How does a protein get a grip on a greasy patch with charged edges? That was the problem posed by a carrier domain-containing protein from Eisenbergiella. Its largely helical site offered leucines, a valine and aromatic rings, with acids and lysines close by. Our binder was a nanobody, numbered here sequentially along its chain. All the structures and binding effects I will describe were computed, and would need confirming by experiment.

Here is the target: MMEKNIEKKVFNIFNKFVSGDRLDLLWNKERDSCLTSEIWGFSALDMLVLYFEIEKEFNIKAESYMVLEYGFSTVNKILRILQGGEVKG

And here is the starting nanobody: QVQLVESGGGVVQTGDSLMLSCTVSGHTGRVAAAGWFRQTPRKQREFVAAISESGDSTIYGNSVKGRFTVSRDNAKNMVYLRMNSLKPEDTAVYFCAVLVETEDEYGRLRYYDYWGQGTQVTVSS

Predicted starting complex, target first:
């Protein structure tokens, strides 16, 4: 079960990358779409800053670029990583 | 008007070291992160290195890990790339890029991408 506080925090981080009306649409429809695809349009720099913002907010650490590419490629993958870092309950 | 100016490129020999600099000016918000990318005529743009706002976190592309070091000086608004043990395969145009956090028309904080024009690094065998 996804924790609502985690999802809200991640949504707020994304709000710095995507305008509000478009973010609402993408969040509702495209959580499994690749962030670097034309749908989301994240550049490689956007992905790096997204990672650094998530690292800061959730105090997590990725030690290689491959972990960032694989684990952070979609919204749902990011949420799964962040949920997996908390005790369920 | 945000401007990024790279410097330090040039022609060097295999095994040499070189330091690239990037000056970031004209921004009204914070520089949230900075990175270095490189481009050759025959390949897609390749990630080289990135550094967090504080400088406490760095990440490197696999082809440069252990040889290159990214750093920043926030007081001078500078971002650096020290390149050691250079190889002919490192020949490329190197681009500095930043995300700047600033307000949009509605007062909301947003990230905006800015890229330099690039500096050529050529490594002779």

Each mutant was built on the best design so far, the incumbent, and compared with it.

We began with A to V at position 33, in the binder's CDR1, where the alanine rested against target V49 and F52. Engineered into the starting design, this change was predicted to tighten binding, and the mutant became the incumbent. Valine kept both neighbours and reached target L45, as did binder A97 and D113, although binder F37 left L45 and binder R30 lost its salt bridge to target E53. The extra methyl groups probably filled the hydrophobic patch better.

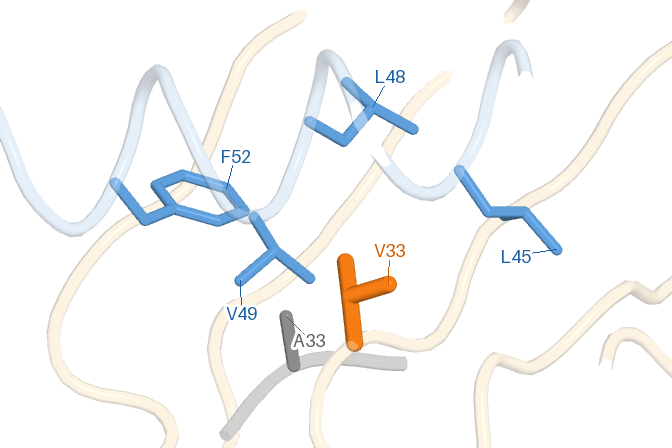
A to V at position 33 beside target L45, L48, V49 and F52, with the old side chain gray, the new one orange and target residues blue. Throughout, dashed lines are the polar contacts of just the one model drawn; a bond that most other predictions lack is treated as absent in the text.

Next came I to R at position 59, in CDR2, where the isoleucine lay against target F52, S64, Y65 and L68. This mutant was predicted to engage the target far less strongly than the incumbent did. No reliable pose emerged, but a long, charged side chain plausibly suited those mostly nonpolar surroundings poorly.

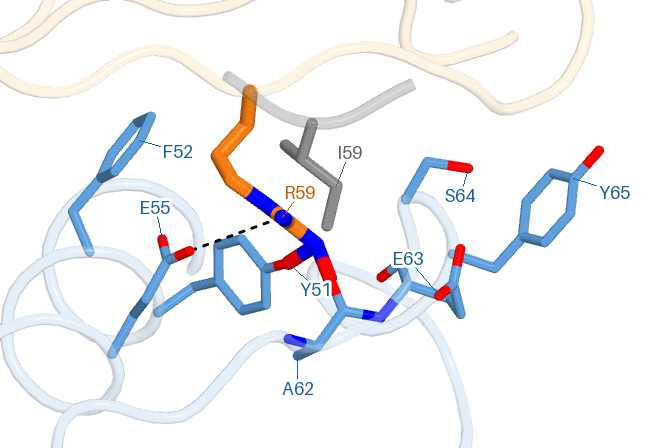
I to R at position 59, with target Y51, F52, E55, S64 and Y65.

Then two CDR3 changes came together, Y to F at position 111 and D to Y at position 113. The tyrosine touched target F17, while the aspartate hydrogen-bonded to target S43, leaned on L45 and sat near the like-charged D46. The modelled complex bound much less tightly than the incumbent's. Its geometry was uncertain, and the loss could not be assigned to either change.

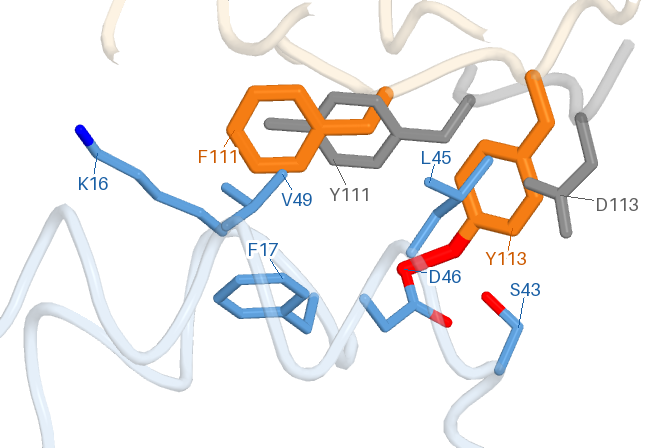
Y to F at position 111 and D to Y at position 113, with target K16, F17, S43, L45 and D46.

Back in CDR2, we had A to L at position 50, where the alanine met target L48. With leucine, the predicted association seemed to deteriorate sharply. There was no trustworthy structure to inspect, though I suspect the space was too small for the larger side chain.

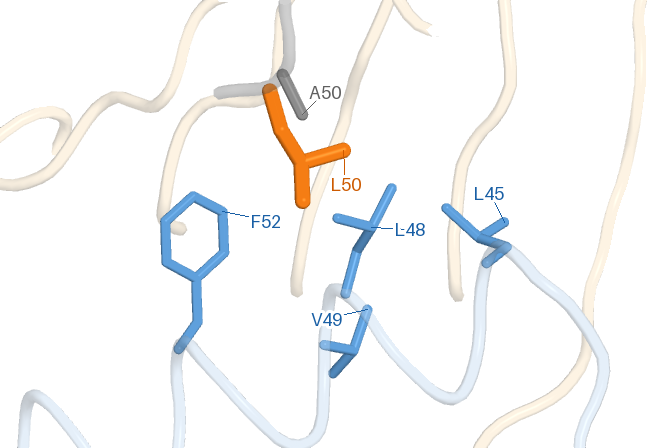
A to L at position 50, facing target L45, L48, V49 and F52.

The following mutant carried D to I at position 113, replacing the aspartate that lay by target S43, L45 and D46. Introduced into the incumbent, this change greatly loosened computed binding. The mutant could not be placed with confidence. Isoleucine removed the neighbouring like charge but could not hydrogen-bond to S43, so the aspartate's particular polar fit may have outweighed any repulsion.

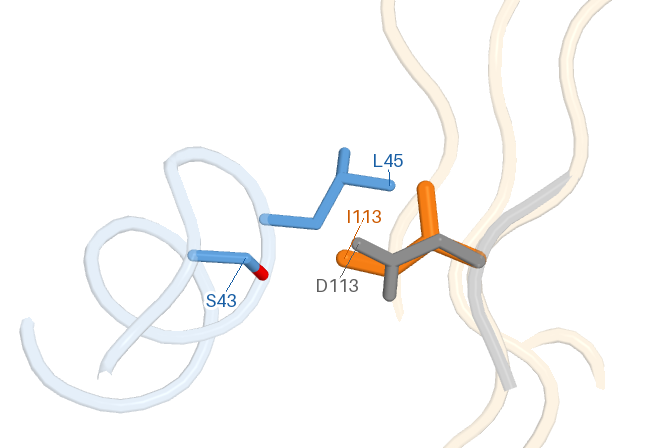
D to I at position 113 near target S43 and L45, with the mutant laid onto the earlier design's pose.

Another pair followed, S to N at position 52 in CDR2 and L to I at position 109 in CDR3. The serine sat against the target's F52, and the leucine had no consistent partner. This mutant was predicted to engage the target far more strongly than the incumbent did, and both changes were carried forward. Asparagine stayed on F52, isoleucine only grazed target K16, and binder N62 gained a hydrogen bond to target S64. These modest differences did not explain so large a gain, and neither change could take the credit alone.

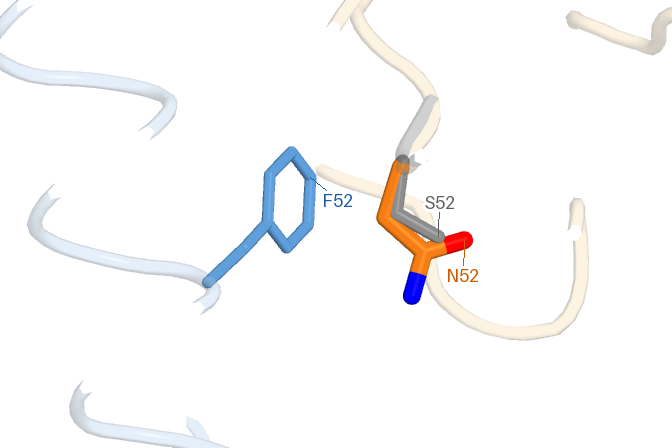
S to N at position 52, beside the target's F52.

We then had V to T at position 33, where the valine now contacted target V49 and F52. The resulting complex was expected to bind less tightly than the incumbent's. Threonine kept the same neighbours, and binder A50 picked up target F52. Since threonine has nearly valine's shape, the likely cost was putting a hydroxyl against a nonpolar surface.

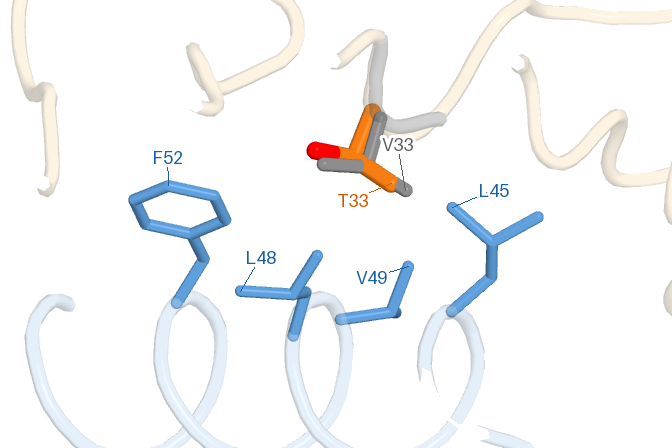
V to T at position 33, among target L45, L48, V49 and F52.

Next, V to A at position 33 was combined with D to R at position 113. The valine had lain on target V49 and F52, the aspartate by target S43, L45 and D46. With these changes, the modelled association seemed to deteriorate badly. Alanine held only F52. Arginine stayed on L45 and formed a salt bridge with D46, but gave up the S43 hydrogen bond, and binder N62 lost its bond to target S64. Either change could have contributed, and the attractive new charge pair was not enough to compensate.

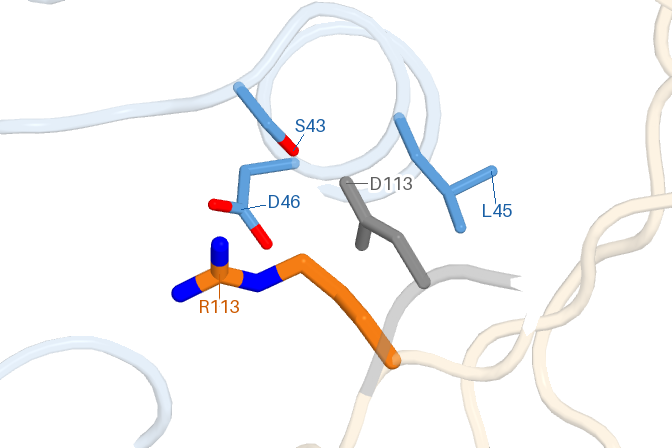
D to R at position 113, with target S43, L45 and D46.

Then came I to K at position 59, where the incumbent's isoleucine nestled among target Y51, S64, Y65 and L68. Built into the incumbent, lysine was predicted to loosen binding severely. As with arginine, no dependable pose appeared. Both results suggested that this spot preferred a compact hydrophobic group to a flexible cation.

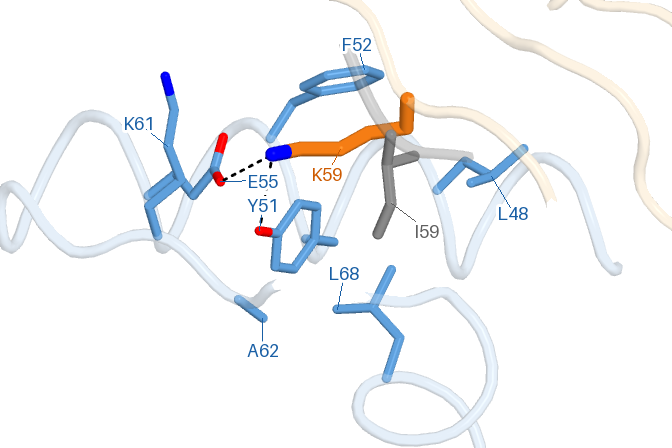
I to K at position 59, with target L48, Y51, F52, E55 and L68.

We moved to I to W at position 51, a CDR2 residue that only brushed target F52. The mutant's computed engagement was much weaker than the incumbent's. Its placement was unresolved, so contacts offered no explanation. This position usually points into a nanobody's own core, and tryptophan may have distorted the loop.

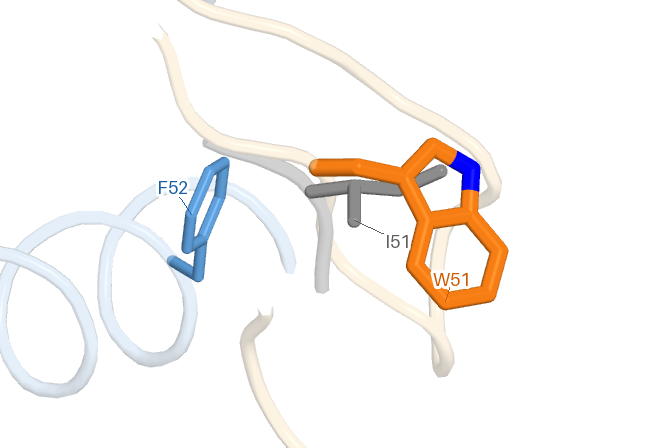
I to W at position 51, near target F52.

Also in CDR2 were N to F at position 52 and I to Y at position 59. The asparagine touched the target's F52, and the isoleucine touched target Y51, S64, Y65 and L68. This complex was predicted to bind far less tightly than the incumbent's. The new phenylalanine reached target L48 as well as F52, but the tyrosine lost the isoleucine's partners and merely skimmed target L48 and E55. Binder V33 and S57 came off target F52, and S57 lost its hydrogen bond to target E55, although binder Y111 gained bonds to target K16 and E53. Together, the two rings may have crowded the interface out of register.

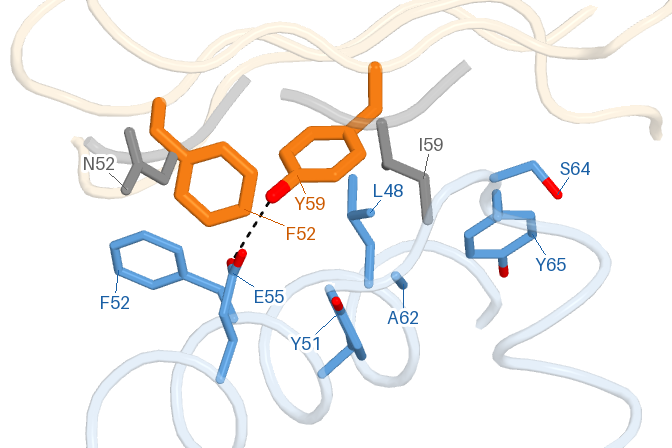
N to F at position 52 and I to Y at position 59, with target L48, Y51, F52, E55 and Y65.

In CDR3 we had L to N at position 99, where the leucine pressed against target L45, D46 and V49. With asparagine, the predicted association seemed to improve, and this mutant became the incumbent. The new side chain left L45, kept V49 and hydrogen-bonded to D46, while binder E101 came near the like-charged target E53. At this edge of the patch, an amide probably served the target's carboxylate better than a hydrocarbon had.

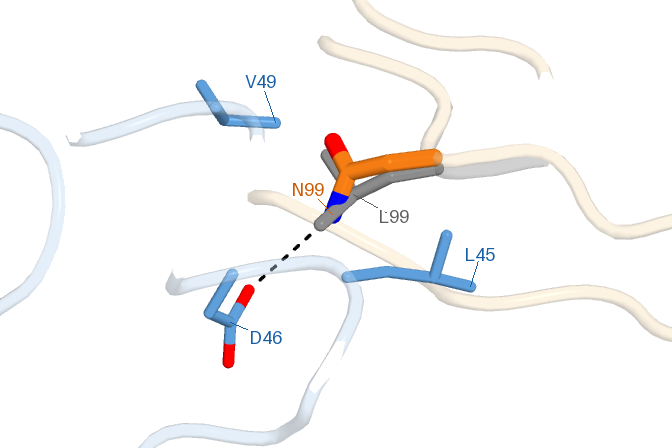
L to N at position 99, beside target L45, D46 and V49.

We returned to CDR1 with V to S at position 33, where the valine now covered target L48, V49 and F52. Placed in the incumbent, serine loosened modelled binding drastically. It retained only F52, and although binder A50 also reached that ring, binder T58 lost its backbone hydrogen bond to target K61. Alanine had offered less bulk than valine and threonine more polarity, and serine apparently combined both drawbacks.

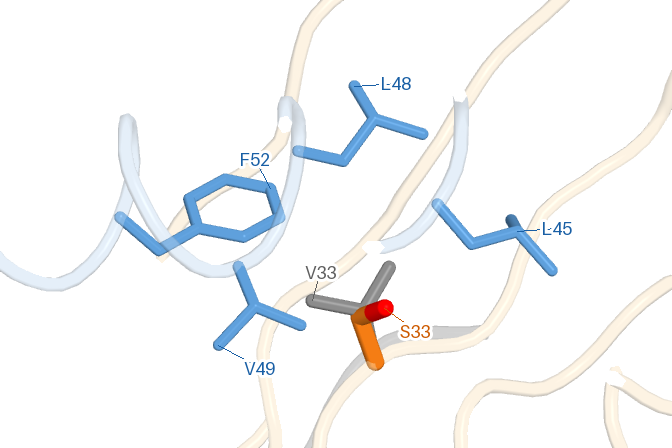
V to S at position 33, facing target L45, L48, V49 and F52.

Another mutant joined V to S at position 33 with N to P at position 52, replacing the valine on target L48, V49 and F52 and the asparagine on that same ring. It was expected to engage the target far less strongly than the incumbent did. Serine made only glancing contact with the valine's partners, while proline stayed on F52. Serine alone had already caused a large predicted loss, so we learned only that proline did not rescue it.

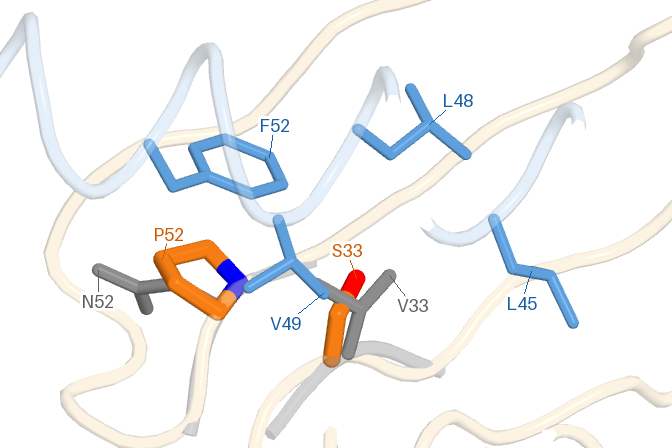
V to S at position 33 and N to P at position 52, with target L45, L48, V49 and F52.

Then came Y to A at position 111, where the ring lay across target K16, F17 and V49. The computed complex bound about as tightly as the incumbent's, and the incumbent stayed. Alanine made no lasting contact, but binder E101 moved from near target E53 into a salt bridge with K16. Either the ring contributed little, or that better charge pairing offset its removal.

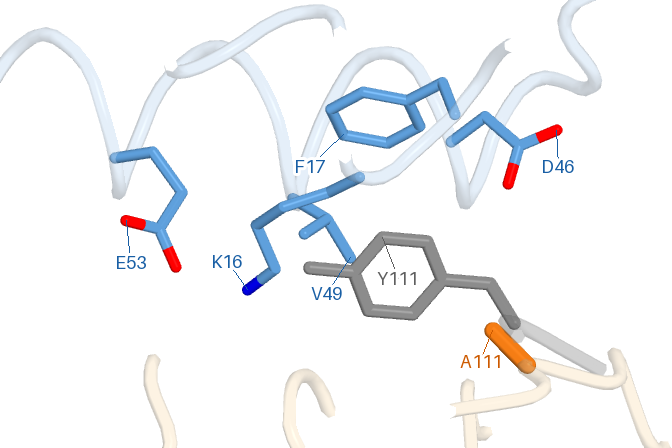
Y to A at position 111, with target K16, F17, D46, V49 and E53.

Next was D to E at position 113, where the aspartate still bonded to target S43, touched L45 and neighboured D46. With glutamate, the predicted association seemed to deteriorate. All those contacts survived, and binder E101 moved away from target E53, but binder Y60 lost its backbone hydrogen bond with target Y65. The extra methylene may have nudged the whole binder, suggesting that length mattered here as well as chemistry.

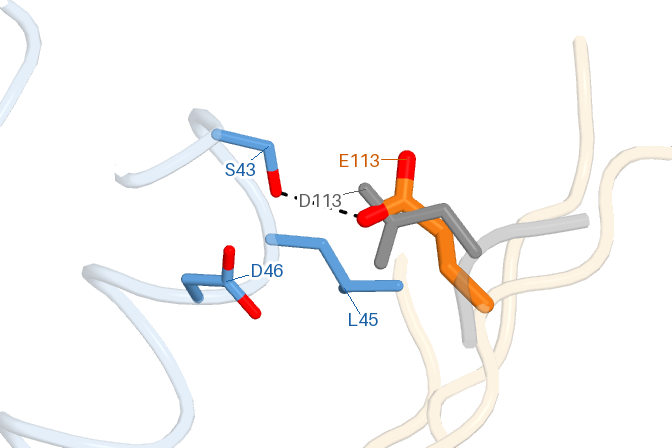
D to E at position 113, beside target S43, L45 and D46.

We also had T to Q at position 58 with Y to L at position 111. The threonine's backbone hydrogen-bonded to target K61, and the tyrosine covered target K16, F17 and V49. Engineered into the incumbent, these changes were predicted roughly to preserve binding, and were not adopted. Glutamine kept the backbone bond, which needed no particular side chain. Leucine held K16 and F17, and binder E101 again paired with K16. Both positions appeared tolerant.

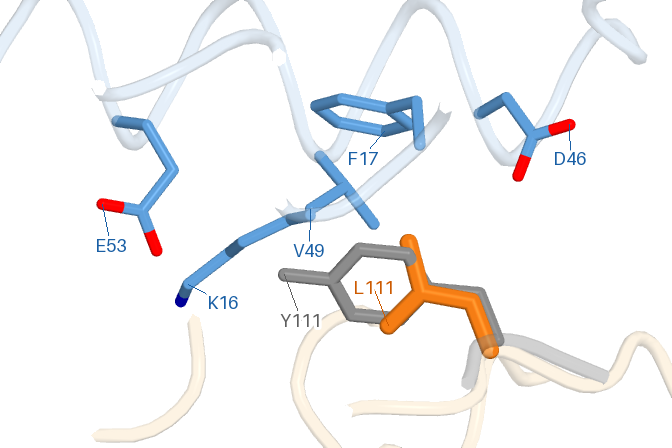
Y to L at position 111, with target K16, F17, D46, V49 and E53.

The best design therefore carried A to V at position 33, S to N at position 52, L to N at position 99 and L to I at position 109. It had a confidently modelled interface and was predicted to bind far better than the start.

Here is its sequence: QVQLVESGGGVVQTGDSLMLSCTVSGHTGRVAVAGWFRQTPRKQREFVAAINESGDSTIYGNSVKGRFTVSRDNAKNMVYLRMNSLKPEDTAVYFCAVNVETEDEYGRIRYYDYWGQGTQVTVSS

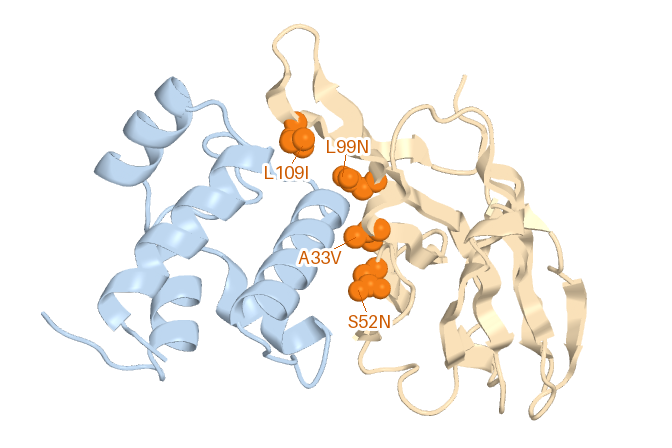
The whole final complex, with the target pale blue, the binder pale orange and the side chains that differ from the start as orange spheres.

So what did this target want? The predictions favored compact hydrophobic side chains at the centre: binder V33 on target L48, V49 and F52, a small A50 on L48, and I59 against target Y51, Y65 and L68. Binder F37, F47 and W115, never varied, supplied further nonpolar contact. At the rim, they favored short polar groups, with binder N99 bonding to target D46 and binder D113 to target S43. Binder N52 and I109 were favored as a pair, while position 111, and apparently 58, allowed some freedom.

The predictions argued against smaller or more polar residues at binder position 33, extra bulk at 50 or 51, positive charge at 59, and aromatic rings at 52 and 59 together. They also favored keeping the aspartate at 113, even beside another acid.